# Nanobody substitutions against a Streptomyces acyl carrier protein

The nanobody covered a largely helical surface of an acyl carrier protein from Streptomyces, where exposed phenylalanine, leucine and proline side chains lay beside a serine and several acidic residues.

Target sequence: MSHDLVKDLVVRTAADVLGVRPEDVAQAGDLTEFSTYTSFRALDIVESLEQHLGVEVDAPDLIPHNLRRIDALCRMFRPRAESGPAQMPKEPHGV

Starting nanobody (VHH): QVQLVESGGGLVQPGRSLRLSCAASGYTFVIIVMAWYRQAPGKQRELVASILLDGDTRYADSVKGRFTISRDNGKNTVYLQMNSLKPEDTAVYYCNVKGTKYWGQGTQVTVSS

Predicted structure:
């Protein structure tokens, strides 16, 4: 049962920051359902996840939809399966 | 690339006020989080104030009640109104956009008699 370690971390982190139970977070469709939710607590959740996972969220992804939904948070933080080669991936942008 | 230009620093006497500005340009996305940091000689850079696109703000304890962060969303410009300045506020002040690694050169604030 290793379905989704990222989801487990996201749920626990959000629950801790919002002061609610993890099972309630897991059942929520939108974190704004919790009365303790604020824009800054949403940012706190993101920053805690960045620290735990060793990644940084890019500024374009910091939008309200992505900050208040568990599935969206998971998508921002889920690692890519093909990041294993020793070389950096080729550049897709023009530089 | 995102560019940040801080301005408004200077030398002032204790008890006086300054207003810092930071203009962000060179971006193609909505800027959600803007912040001011400061770094005094020999000290770590510290967060002073943050403001979100919706207007929510957060302040370091050392500046609460004296400093006010604000933003003009139409220009993606953030301001820091600094009242009742103390010598301990002496530092280089930097602005930053969350999710980028860009820092400007900062603006020096010196509070001294």
């Amino acid at each position: 049962m290793s379905h989704d370690l990222v989801k487990d971390l996201v749920v626990r982190t959000a629950a801790d920051v919002l002061g609610v139970r993890p099972e309630d977070v897991a059942q929520a469709g939108d974190l704004t359902e919790f009365s303790t939710y604020t824009s800054f607590r949403a940012l706190d959740i993101v920053e805690s996840l960045e620290q735990h996972l060793g990644v940084e969220v890019d500024a374009p992804d910091l939008i309200p939809h992505n900050l208040r939904r568990i599935d969206a948070l998971c998508r921002m933080f889920r690692p890519r399966a093909e990041s294993g080669p020793a070389q950096m991936p080729k550049e897709p942008h023009g530089v | 690339q995102v560019q940040l230009v801080e301005s408004g620093g200077g030398l002032v006497q204790p008890g006086r006020s300054l207003r810092l500005s930071c203009a962000a340009s060179g971006y193609t996305f909505v800027i959600i989080v803007m912040a001011w940091y400061r770094q005094a000689p020999g000290k770590q850079r510290e967060l002073v104030a943050s403001i979100l696109l919706d207007g929510d703000t957060r302040y370091a304890d050392s500046v609460k009640g004296r400093f006010t962060i604000s933003r003009d969303n139409g220009k993606n410009t953030v301001y820091l109104q600094m009242n009742s300045l103390k010598p301990e506020d002496t530092a280089v002040y930097y602005c930053n956009v969350k999710g980028t690694k860009y820092w400007g050169q900062g603006t020096q604030v010196t509070v001294s008699s």

Residues are numbered sequentially along each chain, not by an antibody scheme. At the start, CDR2 sat over the target's Ser39, Phe40 and Asp44, CDR1 met Leu43, Ala59, Pro60 and Leu62, and CDR3 shared part of that patch while reaching Glu47 and Glu50.

All structures and binding changes here were predicted by computation, not measured. Each variant was made from, and compared with, the best design so far, called the parent.

## 1. F29W

The binder's Phe29, in CDR1, rested against the target's Ala59 and Pro60. Tryptophan was predicted to be neutral and was not kept. The binder shifted, but the larger ring met the same residues, apparently gaining nothing from its size.

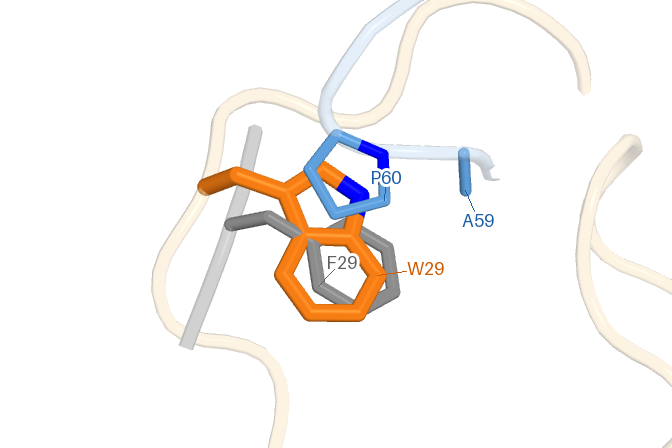
F29W beside target Ala59 and Pro60, with the old side chain gray, the new one orange and target residues blue. Throughout, dashed lines are the polar contacts of just the one model drawn; the text counts only contacts that most of the models share.

## 2. L52M

Leu52 in CDR2 lay against the target's Ser39 and Phe40. The methionine variant came out ahead in the prediction and became the parent. Met52 kept those contacts and reached target Leu43, while the binder's Ile32 picked up Pro64. A longer, flexible nonpolar chain probably fitted this patch better.

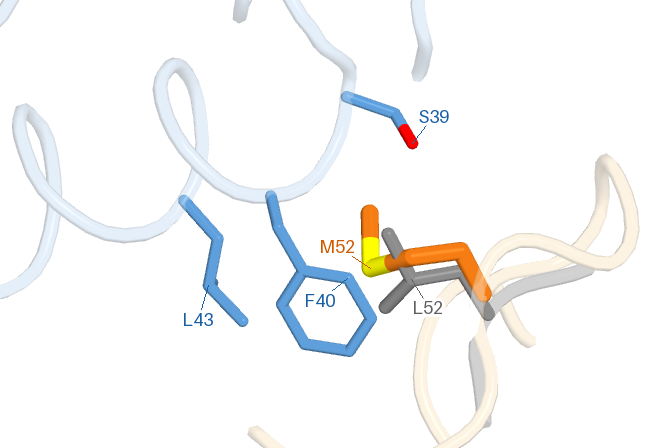
L52M with target Ser39, Phe40 and Leu43.

## 3. D54Q

Asp54 in CDR2 formed a hydrogen bond with the target's Ser39. Glutamine was strongly disfavored by the calculation. No reliable binding arrangement emerged, so the lost charge and added length were only possible explanations.

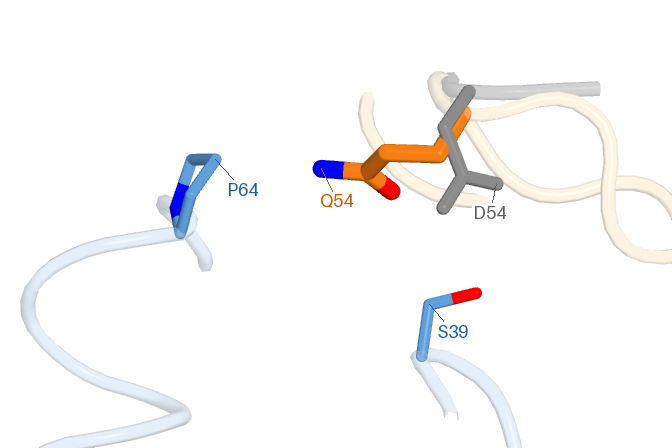
D54Q overlaid on the parent's pose, with target Ser39 and Pro64.

## 4. D56T

The binder's Asp56, also in CDR2, touched target Phe40. With threonine, the nanobody was expected to be a much weaker binder. Its placement was uncertain, but a short, branched, uncharged residue may have suited this polar edge poorly.

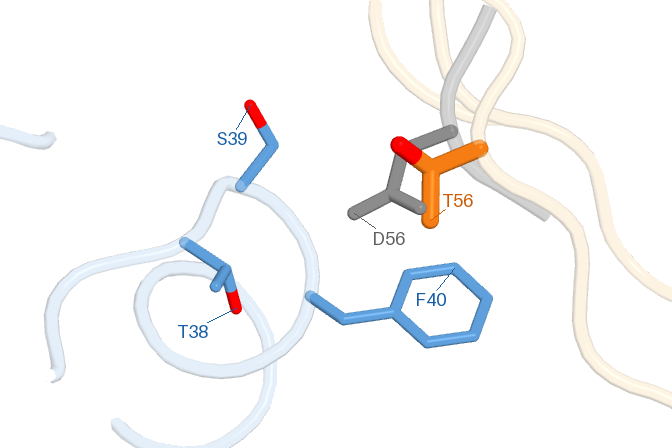
D56T near target Thr38, Ser39 and Phe40.

## 5. D56E and T100E

Binder Asp56 leaned on target Phe40, while Thr100 in CDR3 only grazed Ala59. The pair was predicted to be beneficial, and both substitutions were carried forward.

Glu56 stayed against Phe40 and added hydrogen bonds to Ser39 and to the backbone of Ser39 and Phe40. These target residues begin a helix, where free backbone NH groups often welcome a carboxylate. Glu100 remained peripheral, so the contacts pointed toward position 56, although neither substitution was made alone.

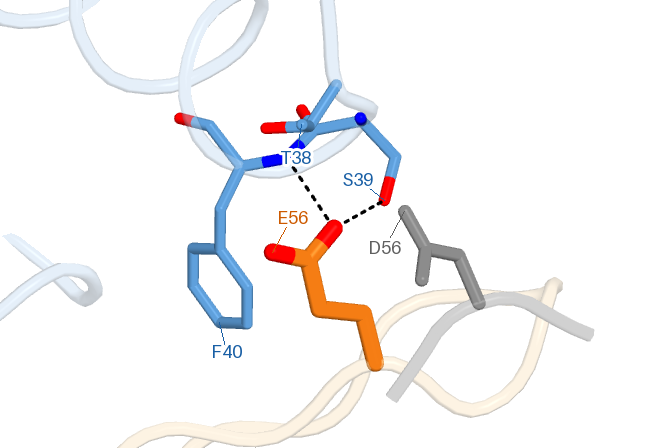
D56E with target Thr38, Ser39 and Phe40.

## 6. R58S

Arg58 in CDR2 lay against target Phe40 and formed a salt bridge with Asp44. The predicted effect of serine was strongly negative. The complex could not be modelled with confidence, and serine presumably lacked the reach and charge for either interaction.

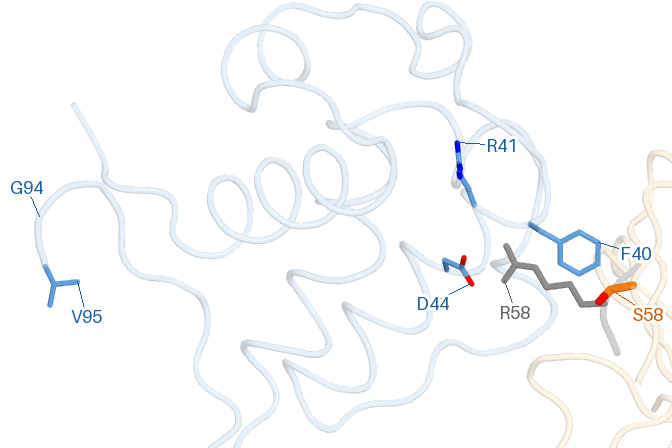
R58S near target Phe40, Arg41 and Asp44.

## 7. R58E

This substitution reversed the charge of the same arginine, the partner of target Asp44 and Phe40. The variant came out far behind in the prediction. It gave no dependable structure, though repulsion between glutamate and Asp44 was a plausible cause.

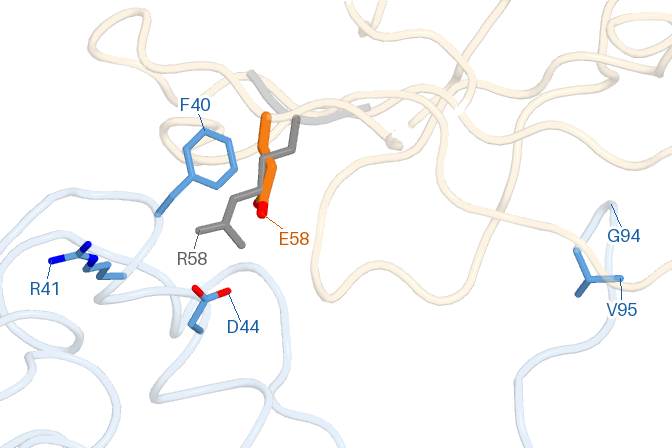
R58E near target Phe40, Arg41 and Asp44.

## 8. E56D and K98D

Binder Glu56 was hydrogen-bonded to target Ser39 and Phe40. Lys98 in CDR3 lay along target Leu43, Glu47 and Leu62, with salt bridges to Glu47 and Glu50. Aspartate at both positions was predicted to be highly deleterious.

The binding geometry was unresolved. An acid facing the target's glutamates was probably costly, but its effect could not be separated from that of shortening residue 56.

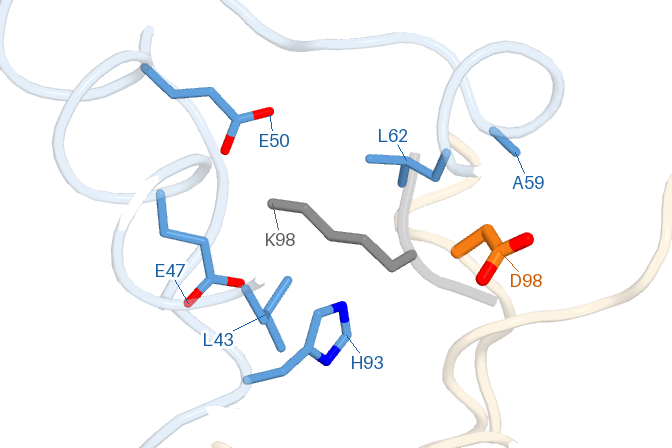
K98D overlaid on the parent's pose, with target residues including Leu43, Glu47, Glu50 and Leu62.

## 9. D54K

Lysine replaced binder Asp54, the hydrogen-bond partner of target Ser39. The calculation heavily disfavored it and found no convincing placement. Like glutamine, lysine removed a compact carboxylate and added length, either of which may have mattered.

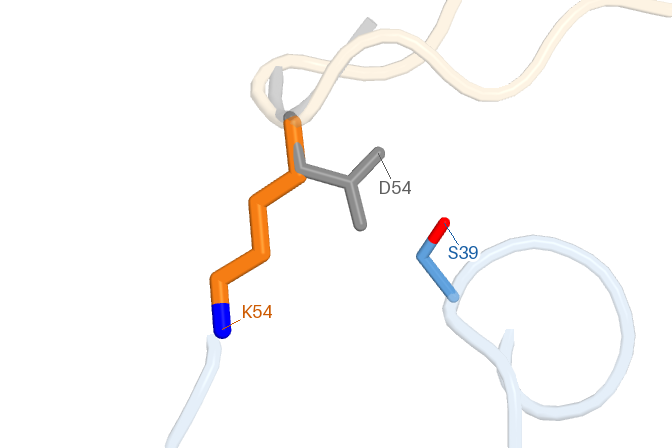
D54K overlaid on the parent's pose, with target Ser39.

## 10. K98T

Binder Lys98, which spanned the target's Leu43 and Leu62 and paired with Glu47 and Glu50, was now changed alone. The threonine variant was expected to be a far weaker binder. Thr98 retained only Leu62, and the binder's Met52 also lost Leu43. Lysine seemed to do double duty, covering nonpolar surface with its stem and meeting the acids with its charged tip.

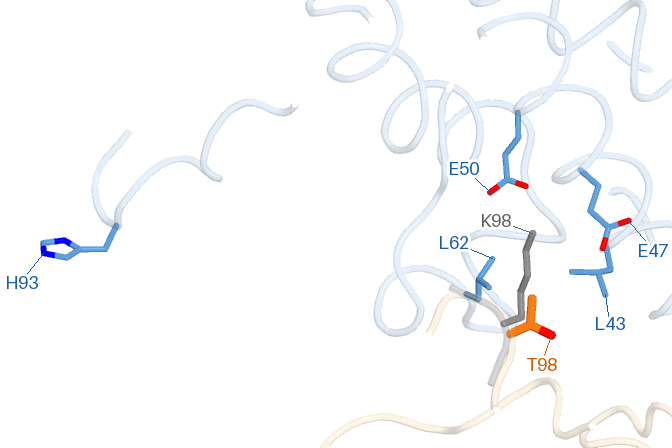
K98T with target residues including Leu43, Glu47, Glu50 and Leu62.

## 11. T57W and R58H

In CDR2, Thr57 scarcely brushed target Phe40, whereas Arg58 engaged both Phe40 and Asp44. Together the substitutions had a large negative predicted effect, leaving no trustworthy model of the complex. Histidine is shorter than arginine and mostly uncharged, so a lost salt bridge would fit the other results at position 58. The bulky tryptophan may also have contributed.

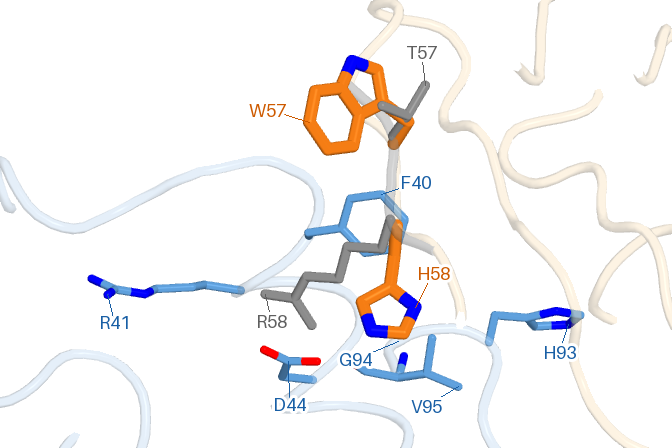
R58H and T57W overlaid on the parent's pose, near target Phe40, Arg41 and Asp44.

## 12. D54S

Binder Asp54, hydrogen-bonded to target Ser39, was exchanged for a small polar residue. Serine fell far behind in the prediction. Ser54 still bonded to Ser39, so the contacts did not explain the result. Glutamine, lysine and serine all removed the negative charge, suggesting that the carboxylate itself mattered.

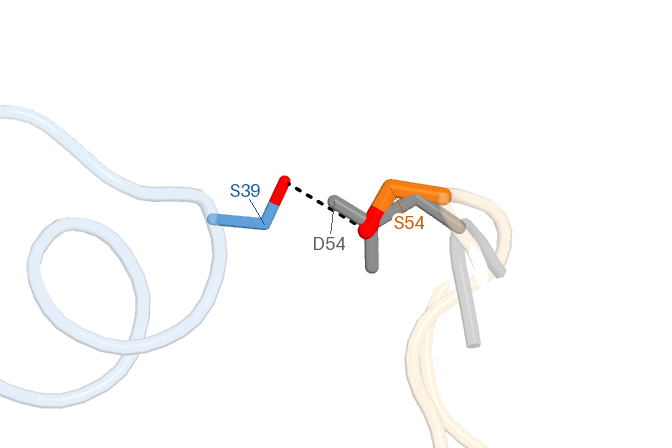
D54S with target Ser39.

## 13. V33A and E56T

Val33 in CDR1 touched target Leu43, and binder Glu56 bonded to Ser39 and the backbone at the start of the target's helix. The combination was predicted to be strongly deleterious.

The binder shifted, and Ala33 hardly reached Leu43. Thr56 kept a hydrogen bond to Ser39 and contact with Phe40 but lost the backbone bonds. Either loss could have contributed.

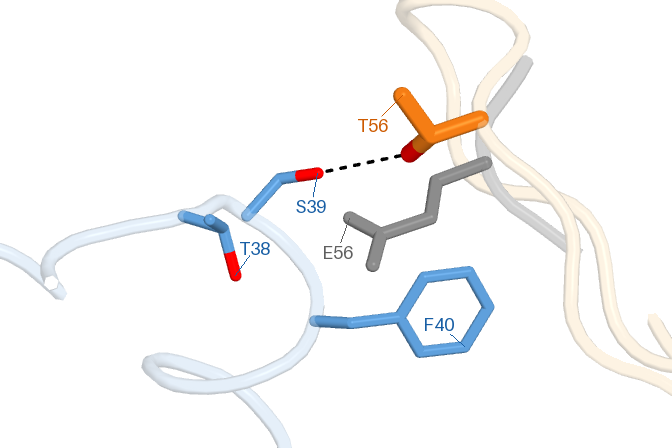
E56T with target Thr38, Ser39 and Phe40.

## 14. M52D

Binder Met52 covered target Ser39, Phe40 and Leu43. With aspartate, the design was expected to be a weaker binder.

Asp52 gave up Leu43 and bonded to the Phe40 backbone. The nanobody moved, gaining CDR1 contacts with target Phe40, Leu43 and Ile63, but its Asp54 and Glu56 lost their hydrogen bonds to Ser39. Another acid in this loop probably disrupted a network worth more than the new contacts.

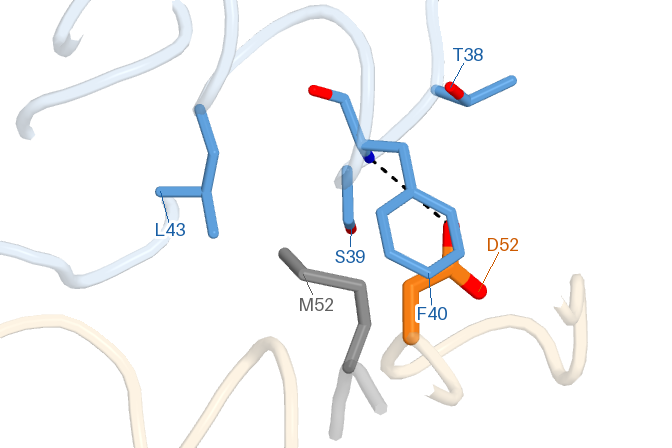
M52D with target Thr38, Ser39, Phe40 and Leu43.

## 15. G99V

Gly99 in CDR3 made a backbone-to-backbone hydrogen bond with target Ala59. Valine was disfavored by the calculation. It found no consistent contact, and the neighboring Lys98 lost its salt bridge to target Glu47. Branching close to the backbone may have distorted the loop without offering anything in return.

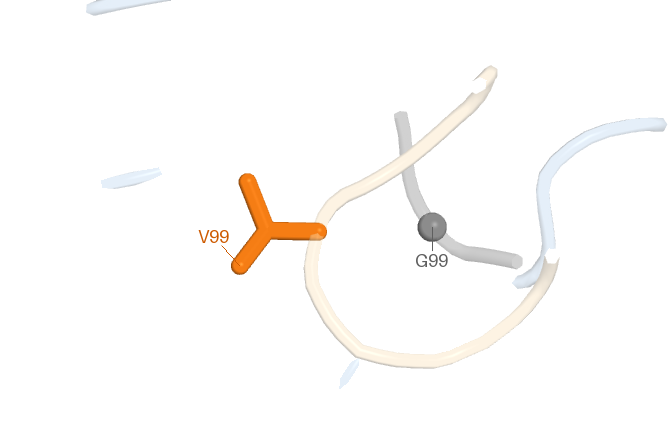
G99V, with the parent overlaid on the variant's pose.

## 16. G99Y

Tyrosine replaced the same glycine, whose backbone bonded to target Ala59. This variant was favored by the calculation and became the parent.

The backbone bond was gone, but Tyr99 hydrogen-bonded to the target's Glu50 and lay against its Glu50, Glu56, Val57, Ala59 and Leu62. The binder's Ile32, Val33 and Leu53 also gained target Leu67, Phe40 and Pro64, respectively. Unlike valine, tyrosine apparently reached enough new surface to repay the loss of glycine.

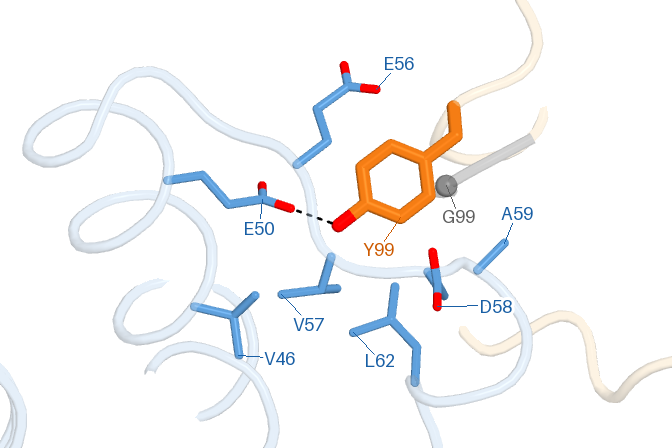
G99Y with target residues including Glu50, Glu56, Val57, Ala59 and Leu62.

## 17. E56Q

In this parent, binder Glu56 touched target Phe40 and bonded to Thr38, Ser39 and the backbone of Ser39 and Phe40. Glutamine came out behind in the prediction. It rested against Thr38 and Phe40 but made none of those hydrogen bonds. Because the two side chains are similar in size, charge was the likely difference.

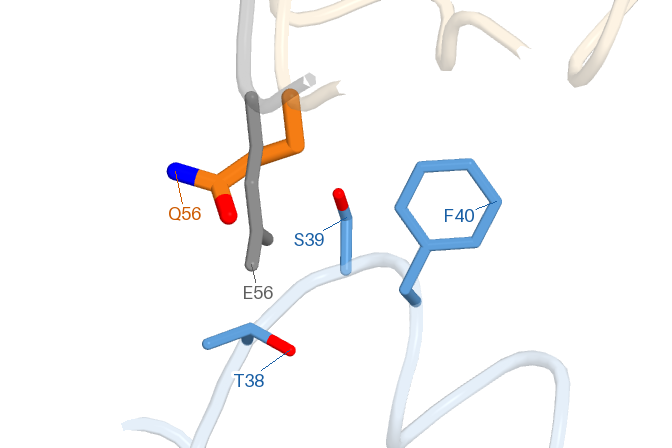
E56Q with target Thr38, Ser39 and Phe40.

## What the predictions favored

Variant 16, carrying L52M, D56E, G99Y and T100E, was the best design. Its interface was modelled with confidence, and it was expected to be a much stronger binder than the starting nanobody.

Final sequence: QVQLVESGGGLVQPGRSLRLSCAASGYTFVIIVMAWYRQAPGKQRELVASIMLDGETRYADSVKGRFTISRDNGKNTVYLQMNSLKPEDTAVYYCNVKYEKYWGQGTQVTVSS

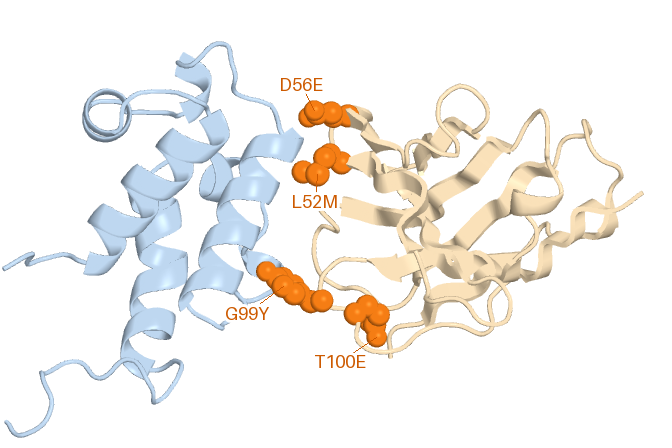
The final complex, with the target pale blue, the binder pale orange and side chains that differ from the start as orange spheres.

Around the target's Ser39 and Phe40, the predictions favored a CDR2 with flexible, nonpolar methionine at 52, aspartate at 54, a glutamate at 56 reaching the start of the helix, and arginine at 58 paired with target Asp44. In CDR3, they favored lysine at 98 for the target's leucines and glutamates, and tyrosine at 99 to extend the interface near Glu50 and Val57. The binder's Phe29, Ile32, Val33 and Leu53 supplied nonpolar contacts, with no predicted gain from a larger ring at 29. The value of Glu100 remained unknown.

The predictions disfavored removing or reversing the charges at binder positions 54, 56, 58 and 98, adding an acid at 52, and placing a short, branched side chain at 99. Overall, they favored preserving the charged anchors while lengthening side chains that could reach adjoining target surface.